Target: antibiotic biosynthesis monooxygenase from Planctomycetota.

Target sequence: MKKKEAKNVITGFTHYTTKPGTGETFLFHCQAFMKQTRTESGCIHFELFQSHTCSTCFIIYHKWESAKVWEEHLNMKYTAEFINAINHIVDKVELIEASETPDTFV

Starting minibinder: EREEEFVIRRPNRNGEENVLEMRLRPDPDDPDVVSVTITVTTPNGPIVFKRTRGSRRAARILLALALLFFAQ

In silico complex, binder last:
Amino acid sequence: MKKKEAKNVITGFTHYTTKPGTGETFLFHCQAFMKQTRTESGCIHFELFQSHTCSTCFIIYHKWESAKVWEEHLNMKYTAEFINAINHIVDKVELIEASETPDTFV
Amino acid sequence: EREEEFVIRRPNRNGEENVLEMRLRPDPDDPDVVSVTITVTTPNGPIVFKRTRGSRRAARILLALALLFFAQ
Repeated sequence: MKKKEAKNVITGFTHYTTKPGTGETFLFHCQAFMKQTRTESGCIHFELFQSHTCSTCFIIYHKWESAKVWEEHLNMKYTAEFINAINHIVDKVELIEASETPDTFV
Repeated sequence: EREEEFVIRRPNRNGEENVLEMRLRPDPDDPDVVSVTITVTTPNGPIVFKRTRGSRRAARILLALALLFFAQ
């Protein structure tokens, strides 16, 4: 199902690198976090990907109706709980902001 | 090229300090484009938050995320 684009939509890719041997722990905590995040009315997409060649390398593809909604997501209690659960295993976080190409945009 | 740097510290549960260090470099040709590196040093080692050539809004959001790790 194709989602409607708005001019305030924010798309991002957040890359996580976790410590050796911790990939399963990161995945475990992400399951509940993704379920909770997807219930937010302003969350258009929230998808986790794990690298085929690096079991501790992850990308979260996320899309929000606005930057305000994204900031509200960061302020949720369960976001803080997720970060508290995984902070000890994370080595790197990289954020890439992006837009979809024009053929999906009317 | 000119970098801006910001450092904050707080006590942690190990009797040591968590340290947040932010380095921000504006693009010389576009003041709305910046590169940011934030390092949060914790008892479990450093966590590096990175945004290469992005909006100032993205940099602010990355800082907000890093602050959640720092507050642990």

Nothing here is measured in the lab: the structures and all outcomes are computational predictions.

## Trial 1

I61Y+F69D is predicted to impair binding severely. In the starting design, both residues lie on the binder's first helix, I61 against target W70 and E71, and F69 against target I83, I86, N87 and V90. The variant has no reliable pose. A charged aspartate plausibly suits that largely nonpolar patch poorly, and the starting design remains the current lead.

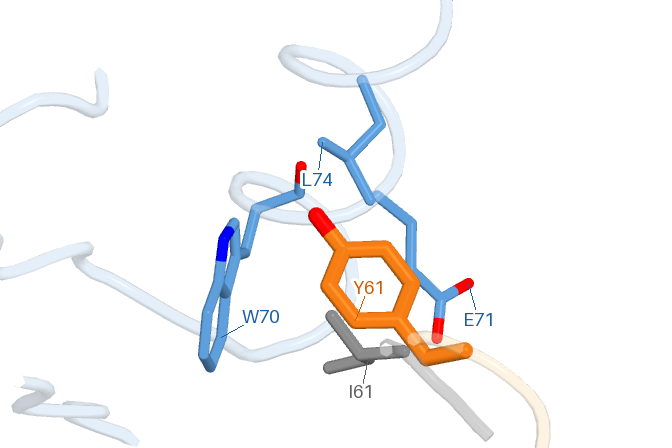
I61Y overlaid on the starting pose near W70, E71 and L74, with the old side chain gray, the new one orange and target residues blue. The close-ups each come from a single predicted structure, whose polar contacts are dashed; the text counts only contacts that most of the models share.

## Trial 2

V48K+I61Y leaves predicted binding about the same and is not kept. Position 48, on the binder's fourth strand, pairs with target D91 and V93 through backbone hydrogen bonds, which lysine preserves. Y61 hydrogen-bonds to target W70 and trades the E71 contact for L74. Tyrosine's fit here points to F69D as the likelier problem in trial 1.

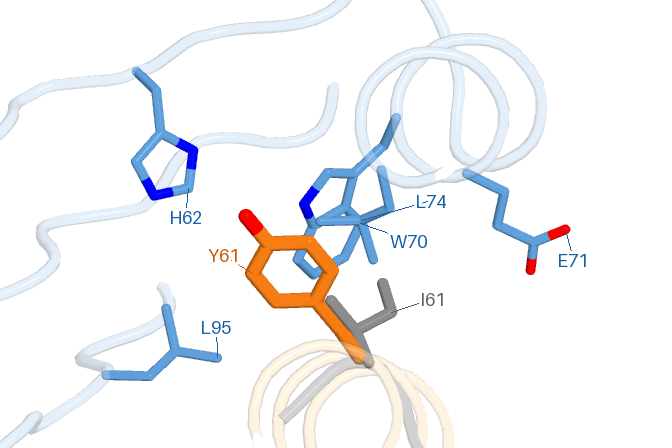
I61Y among target H62, W70, E71, L74 and L95.

## Trial 3

I47A+R57I comes out far behind in the prediction. Binder strand residue I47 normally rests on target V90, while helix residue R57 touches target A67 and forms a salt bridge with E97. The model cannot place the variant confidently, and either the smaller nonpolar surface or the lost charge could be responsible.

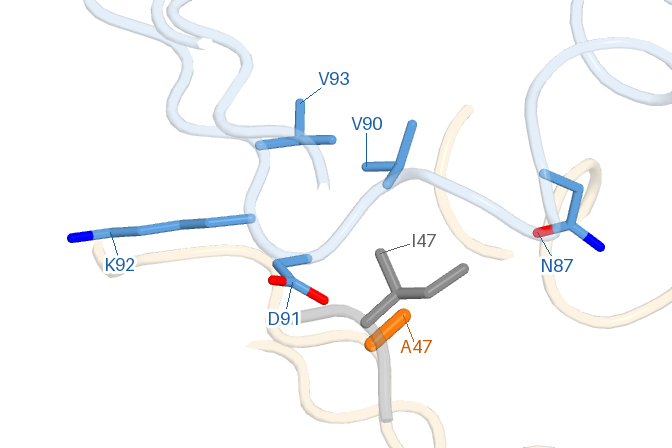
I47A near target V90, D91 and V93.

## Trial 4

R51M+L62K is much less likely to bind, by the model. In the current lead, strand residue R51 lies along target L95, I96 and E97, bonding to the L95 backbone and pairing with E97's charge. Binder L62 meets the same leucine from the helix. No dependable pose emerges, perhaps because lysine brings a charge into that nonpolar contact.

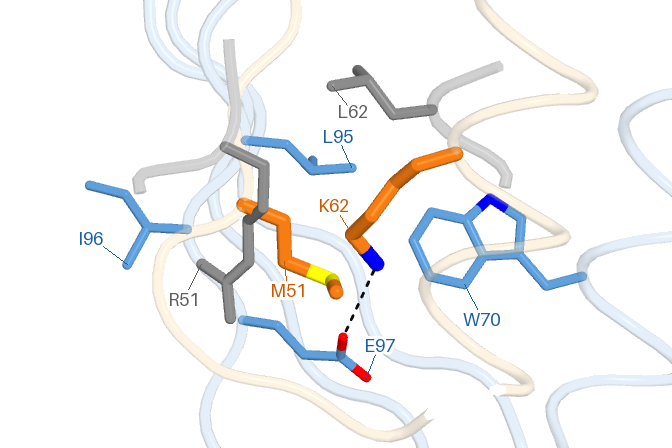
R51M+L62K beside target W70, L95, I96 and E97.

## Trial 5

R57K+L62I is a poorer predicted binder. Lysine keeps the charge that faces target E97, and isoleucine stays hydrophobic beside target L95, yet the pose becomes uncertain. Arginine's reach and hydrogen bonding may matter, or a beta-branched residue may fit position 62 badly.

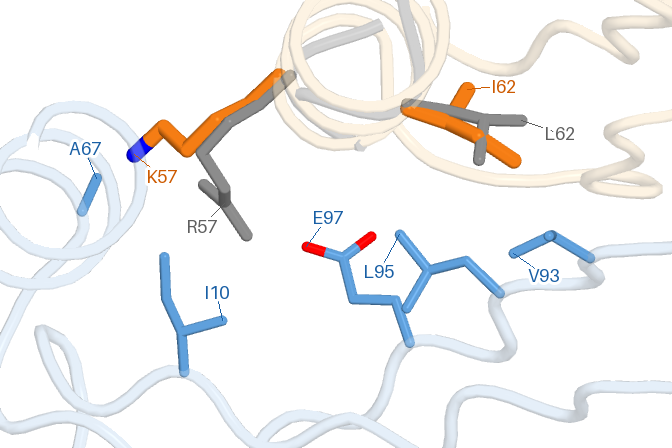
R57K+L62I with target I10, A67, L95 and E97.

## Trial 6

N44Q+I61E is predicted to destabilize the complex greatly. Binder loop residue N44 ordinarily touches target H88 and makes a backbone hydrogen bond with K19. The variant's placement is unreliable, but glutamate at 61 would put a negative charge beside target W70 and the acidic E71, a likely mismatch.

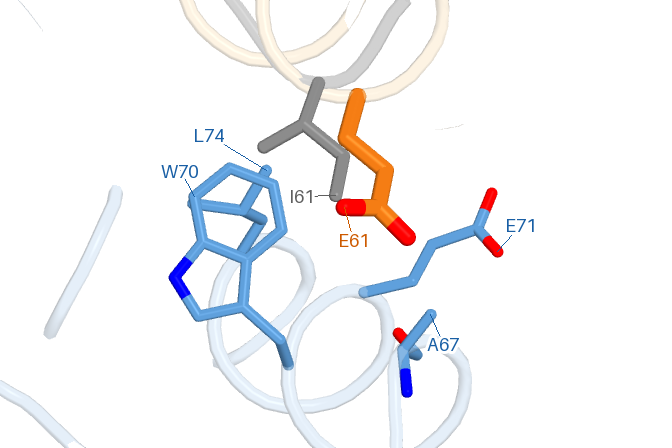
I61E facing target A67, W70, E71 and L74.

## Trial 7

I47R+A58L falls far behind in the prediction, with no trustworthy pose. Arginine replaces the binder's hydrophobic contact with target V90. Leucine adds bulk on the helix where the small A58 sits against target E97, so misplaced charge and crowding are both possible causes.

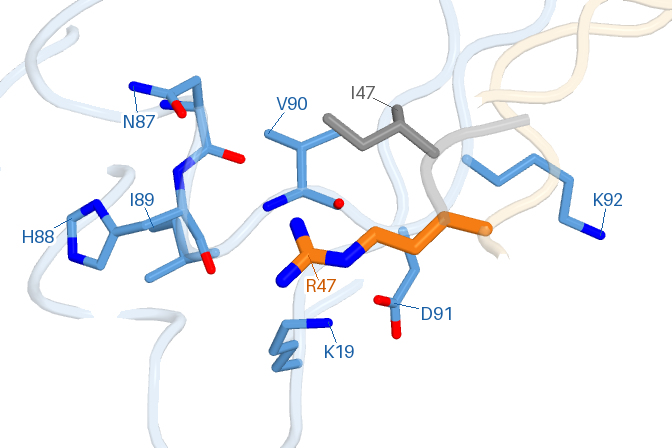
I47R overlaid on the starting pose near target N87, V90 and D91.

## Trial 8

R57Y+R60E is predicted to impair binding. It removes the binder helix's salt bridges from R57 to target E97 and from R60 to target E71. The pose is uncertain, though E60 would plausibly repel the glutamate that arginine attracts.

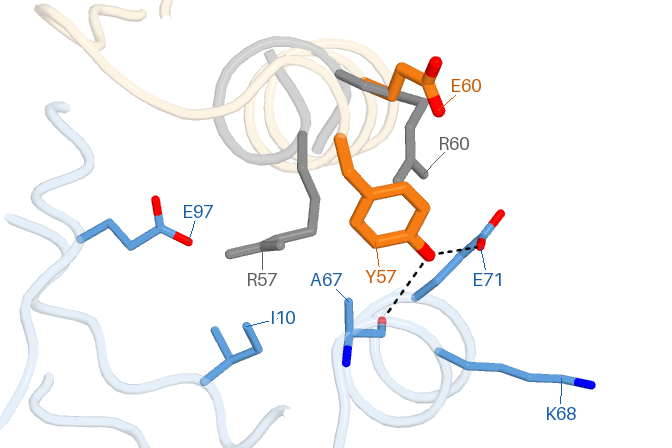
R57Y+R60E near target A67, E71 and E97.

## Trial 9

I61T+F69L is a far poorer predicted binder, and the model settles on no pose. Threonine offers target W70 less nonpolar surface, and leucine may cover the target patch around I83 and I86 less fully than phenylalanine. Their shares of the loss cannot be separated.

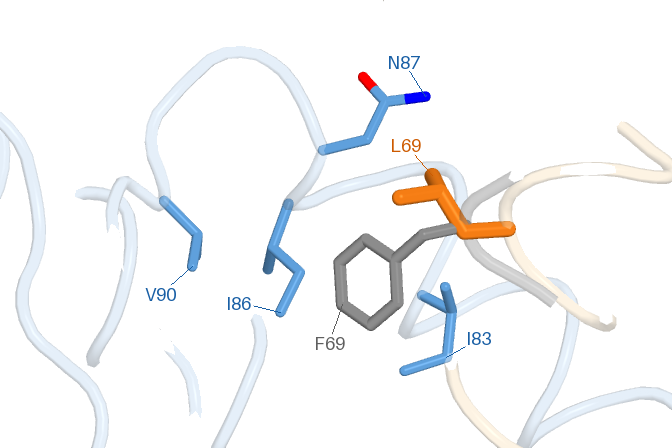
F69L against target I83, I86, N87 and V90.

## Trial 10

I47L+A58S is less likely to bind, by the model. Binder L47 keeps the contact with target V90 and adds D91, while S58 turns simple packing against target E97 into a hydrogen bond. These contacts do not explain the decline.

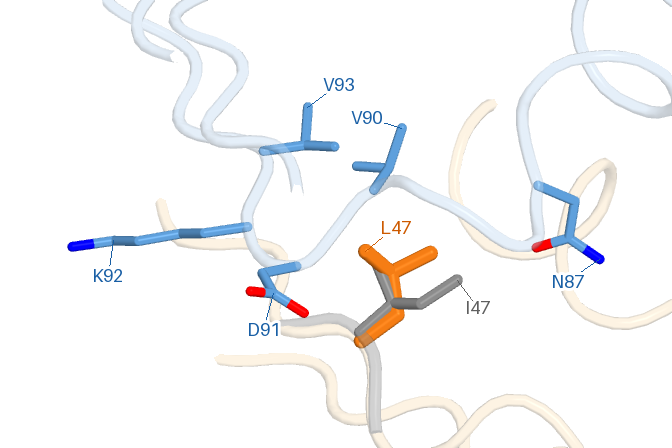
I47L beside target V90, D91 and V93.

## Trial 11

K50L+R57D is predicted to destabilize the complex sharply, leaving its pose unresolved. Binder K50 lies against target E94 and pairs with V93 and L95 through its backbone, as leucine also could in principle. Aspartate at 57, facing the like-charged target E97, seems the likelier cause.

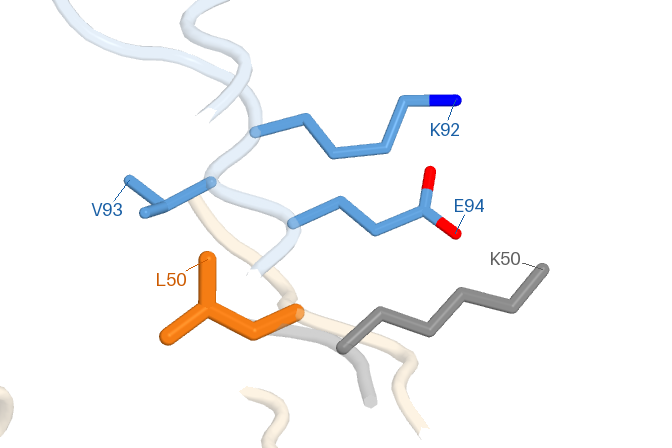
K50L overlaid on the starting pose near target K92, V93 and E94.

## Trial 12

R51K+F69K comes out far behind in the prediction and cannot be positioned reliably. Position 51 keeps its positive charge near target E97, whereas position 69 swaps a ring for a charge against target I83, I86 and V90. The latter looks more disruptive. The starting design is still the current lead.

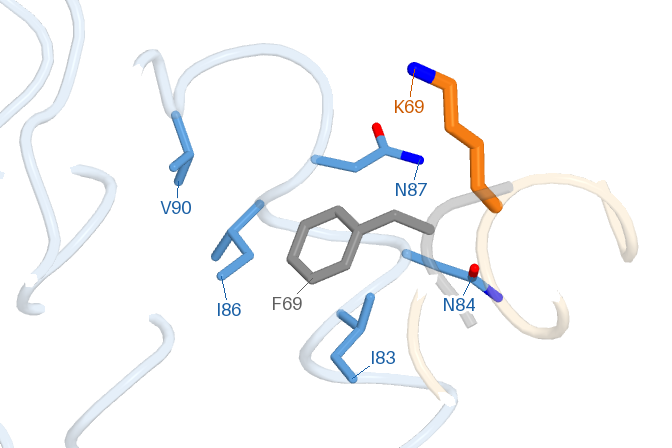
F69K near target I83, I86, N87 and V90.

## Trial 13

R51G+A64I is predicted to improve binding greatly and becomes the current lead. Glycine gives up R51's salt bridge and hydrogen bond, only grazing target L95, so those interactions appear dispensable. On the binder helix, A64 hardly reaches target L74, whereas I64 sits against both L74 and E71.

Elsewhere, binder L68 gains target L74, S55 adds a backbone hydrogen bond with target E97, and R57 shifts from target A67 to I10. Fuller nonpolar packing and a resettled strand may both contribute, but neither mutation is tested alone.

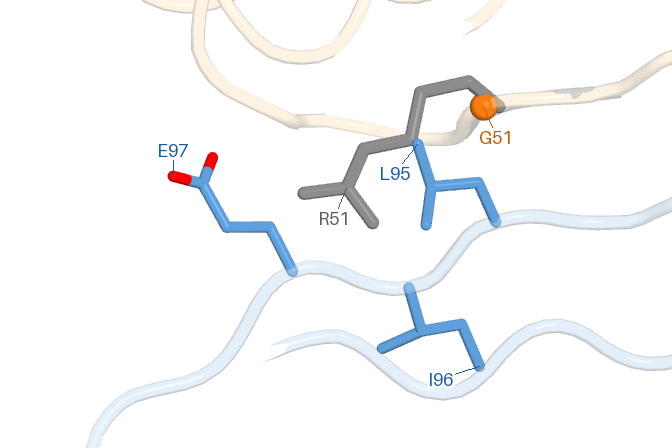
R51G alongside target L95, I96 and E97.

## Trial 14

G54I+I61L comes out ahead in the prediction, and both mutations join the current lead. On the binder strand, I54 lies against target E97, which glycine only brushes. L61 extends its position's contacts from target W70 alone to A67, E71 and L74 as well, suggesting a better fit to that helix.

Binder R57 loses its salt bridge with target E97 but regains A67 and hydrogen-bonds to the backbone of target N8 and V9. Its value may therefore go beyond charge. Binder A58 loosens its contact with E97.

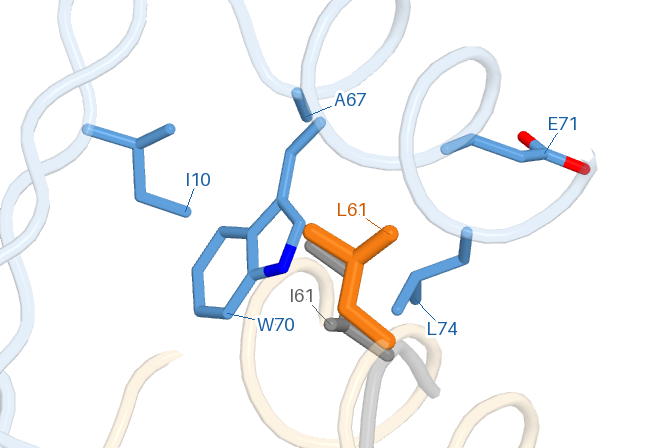
I61L among target I10, A67, W70, E71 and L74.

## Trial 15

L61V+L62Q makes little difference to predicted binding and is not carried forward. Binder V61 retains target W70 and L74 but loses A67 and E71. Q62 exchanges packing on target L95 for a hydrogen bond to the V93 backbone. New contacts from binder K50, L65 and Q72, to target E94, L74 and I83 respectively, may offset the losses.

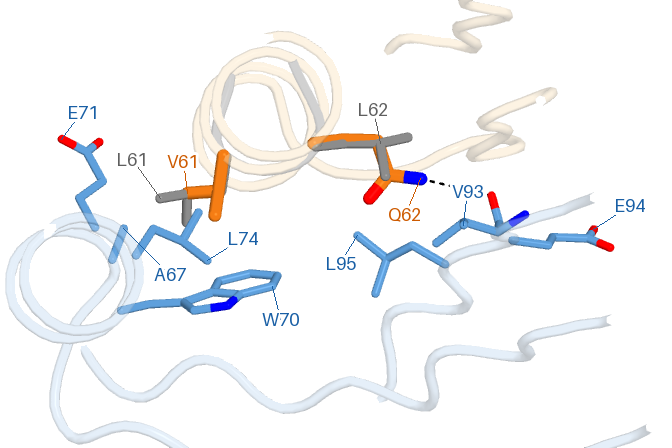
L61V+L62Q with target W70, L74, V93 and L95.

## Trial 16

P46V+A58W is much less likely to bind, by the model. Binder strand position 46 skims target V90 and D91 both before and after. Where A58 makes only faint contact, W58 presses on target I10, T11, G12, H62, W70, L95 and E97, hydrogen-bonding to the last.

Although binder F69 gains a backbone hydrogen bond with target N87, N44 loses its bond to target K19, and R57 loses those to N8 and V9. The large ring may be displacing its neighbors, and the current lead stands.

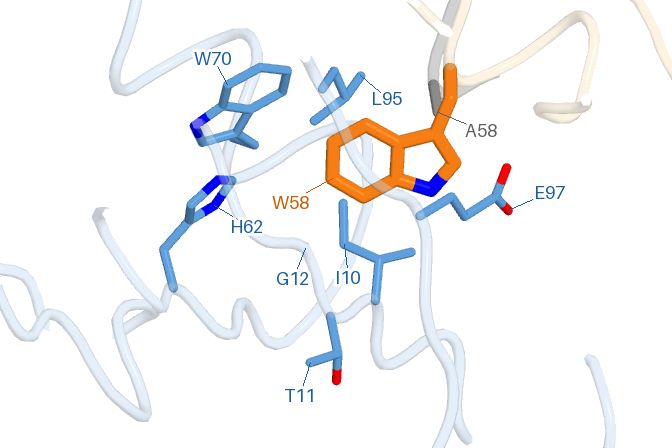
A58W among target I10, T11, G12, H62, W70, L95 and E97.

## Trial 17

K50Y+L65I leaves the predicted stability of the complex essentially unchanged and is not kept. Binder Y50 preserves the backbone pairing with target V93 and L95, adds packing on V93 and E94, and hydrogen-bonds to E94. On the helix, I65 firms up L65's faint contact with target L74, but binder L61 loses that residue, so the gains may cancel.

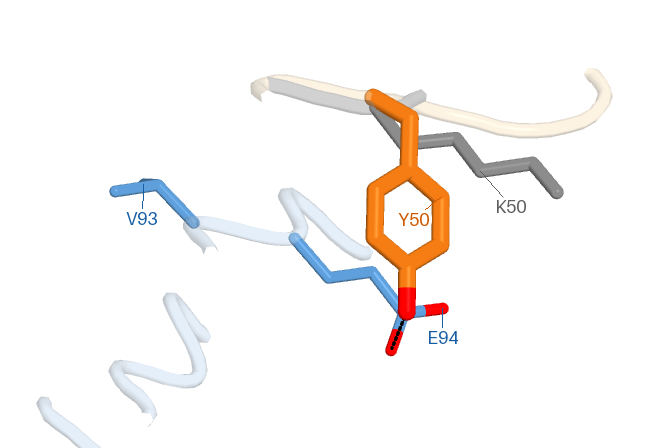
K50Y beside target V93 and E94.

## What the predictions favor

The best design is the one from trial 14, carrying R51G+G54I+I61L+A64I. It is a far better predicted binder than the start, with a confidently modelled interface.

Final sequence: EREEEFVIRRPNRNGEENVLEMRLRPDPDDPDVVSVTITVTTPNGPIVFKGTRISRRAARLLLILALLFFAQ

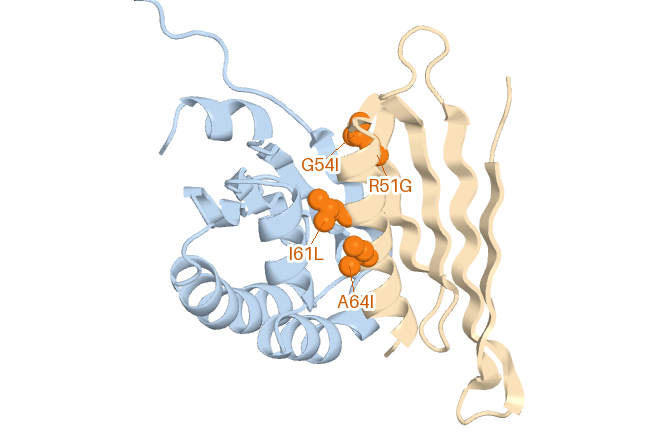
The final complex, with the target pale blue, the binder pale orange and side chains that differ from the start as orange spheres.

The predictions favor a binder strand paired with target D91, V93 and L95. Binder positions 48 and 50 make these bonds through the backbone and tolerate other side chains, while I47 and F49 cover target V90 and V93. Near target E97, the favored combination is G51, I54 and a hydrogen-bonding S55.

On the binder helix, the model prefers nonpolar residues at 61, 64 and 68 against target W70, L74 and I83, and phenylalanine at 69 over target I83, I86 and V90. It favors arginine at 57, reaching the target's N8 and V9 backbone, and at 60, opposite target E71.

Every variant that replaces binder I47, R57, A58 or F69 fares worse in the prediction, though always alongside a second mutation. The likeliest things to avoid are charges at 47, 61, 62 and 69, acids at 57 and 60, and bulk at 58, where extra contacts accompany the loss of hydrogen bonds elsewhere.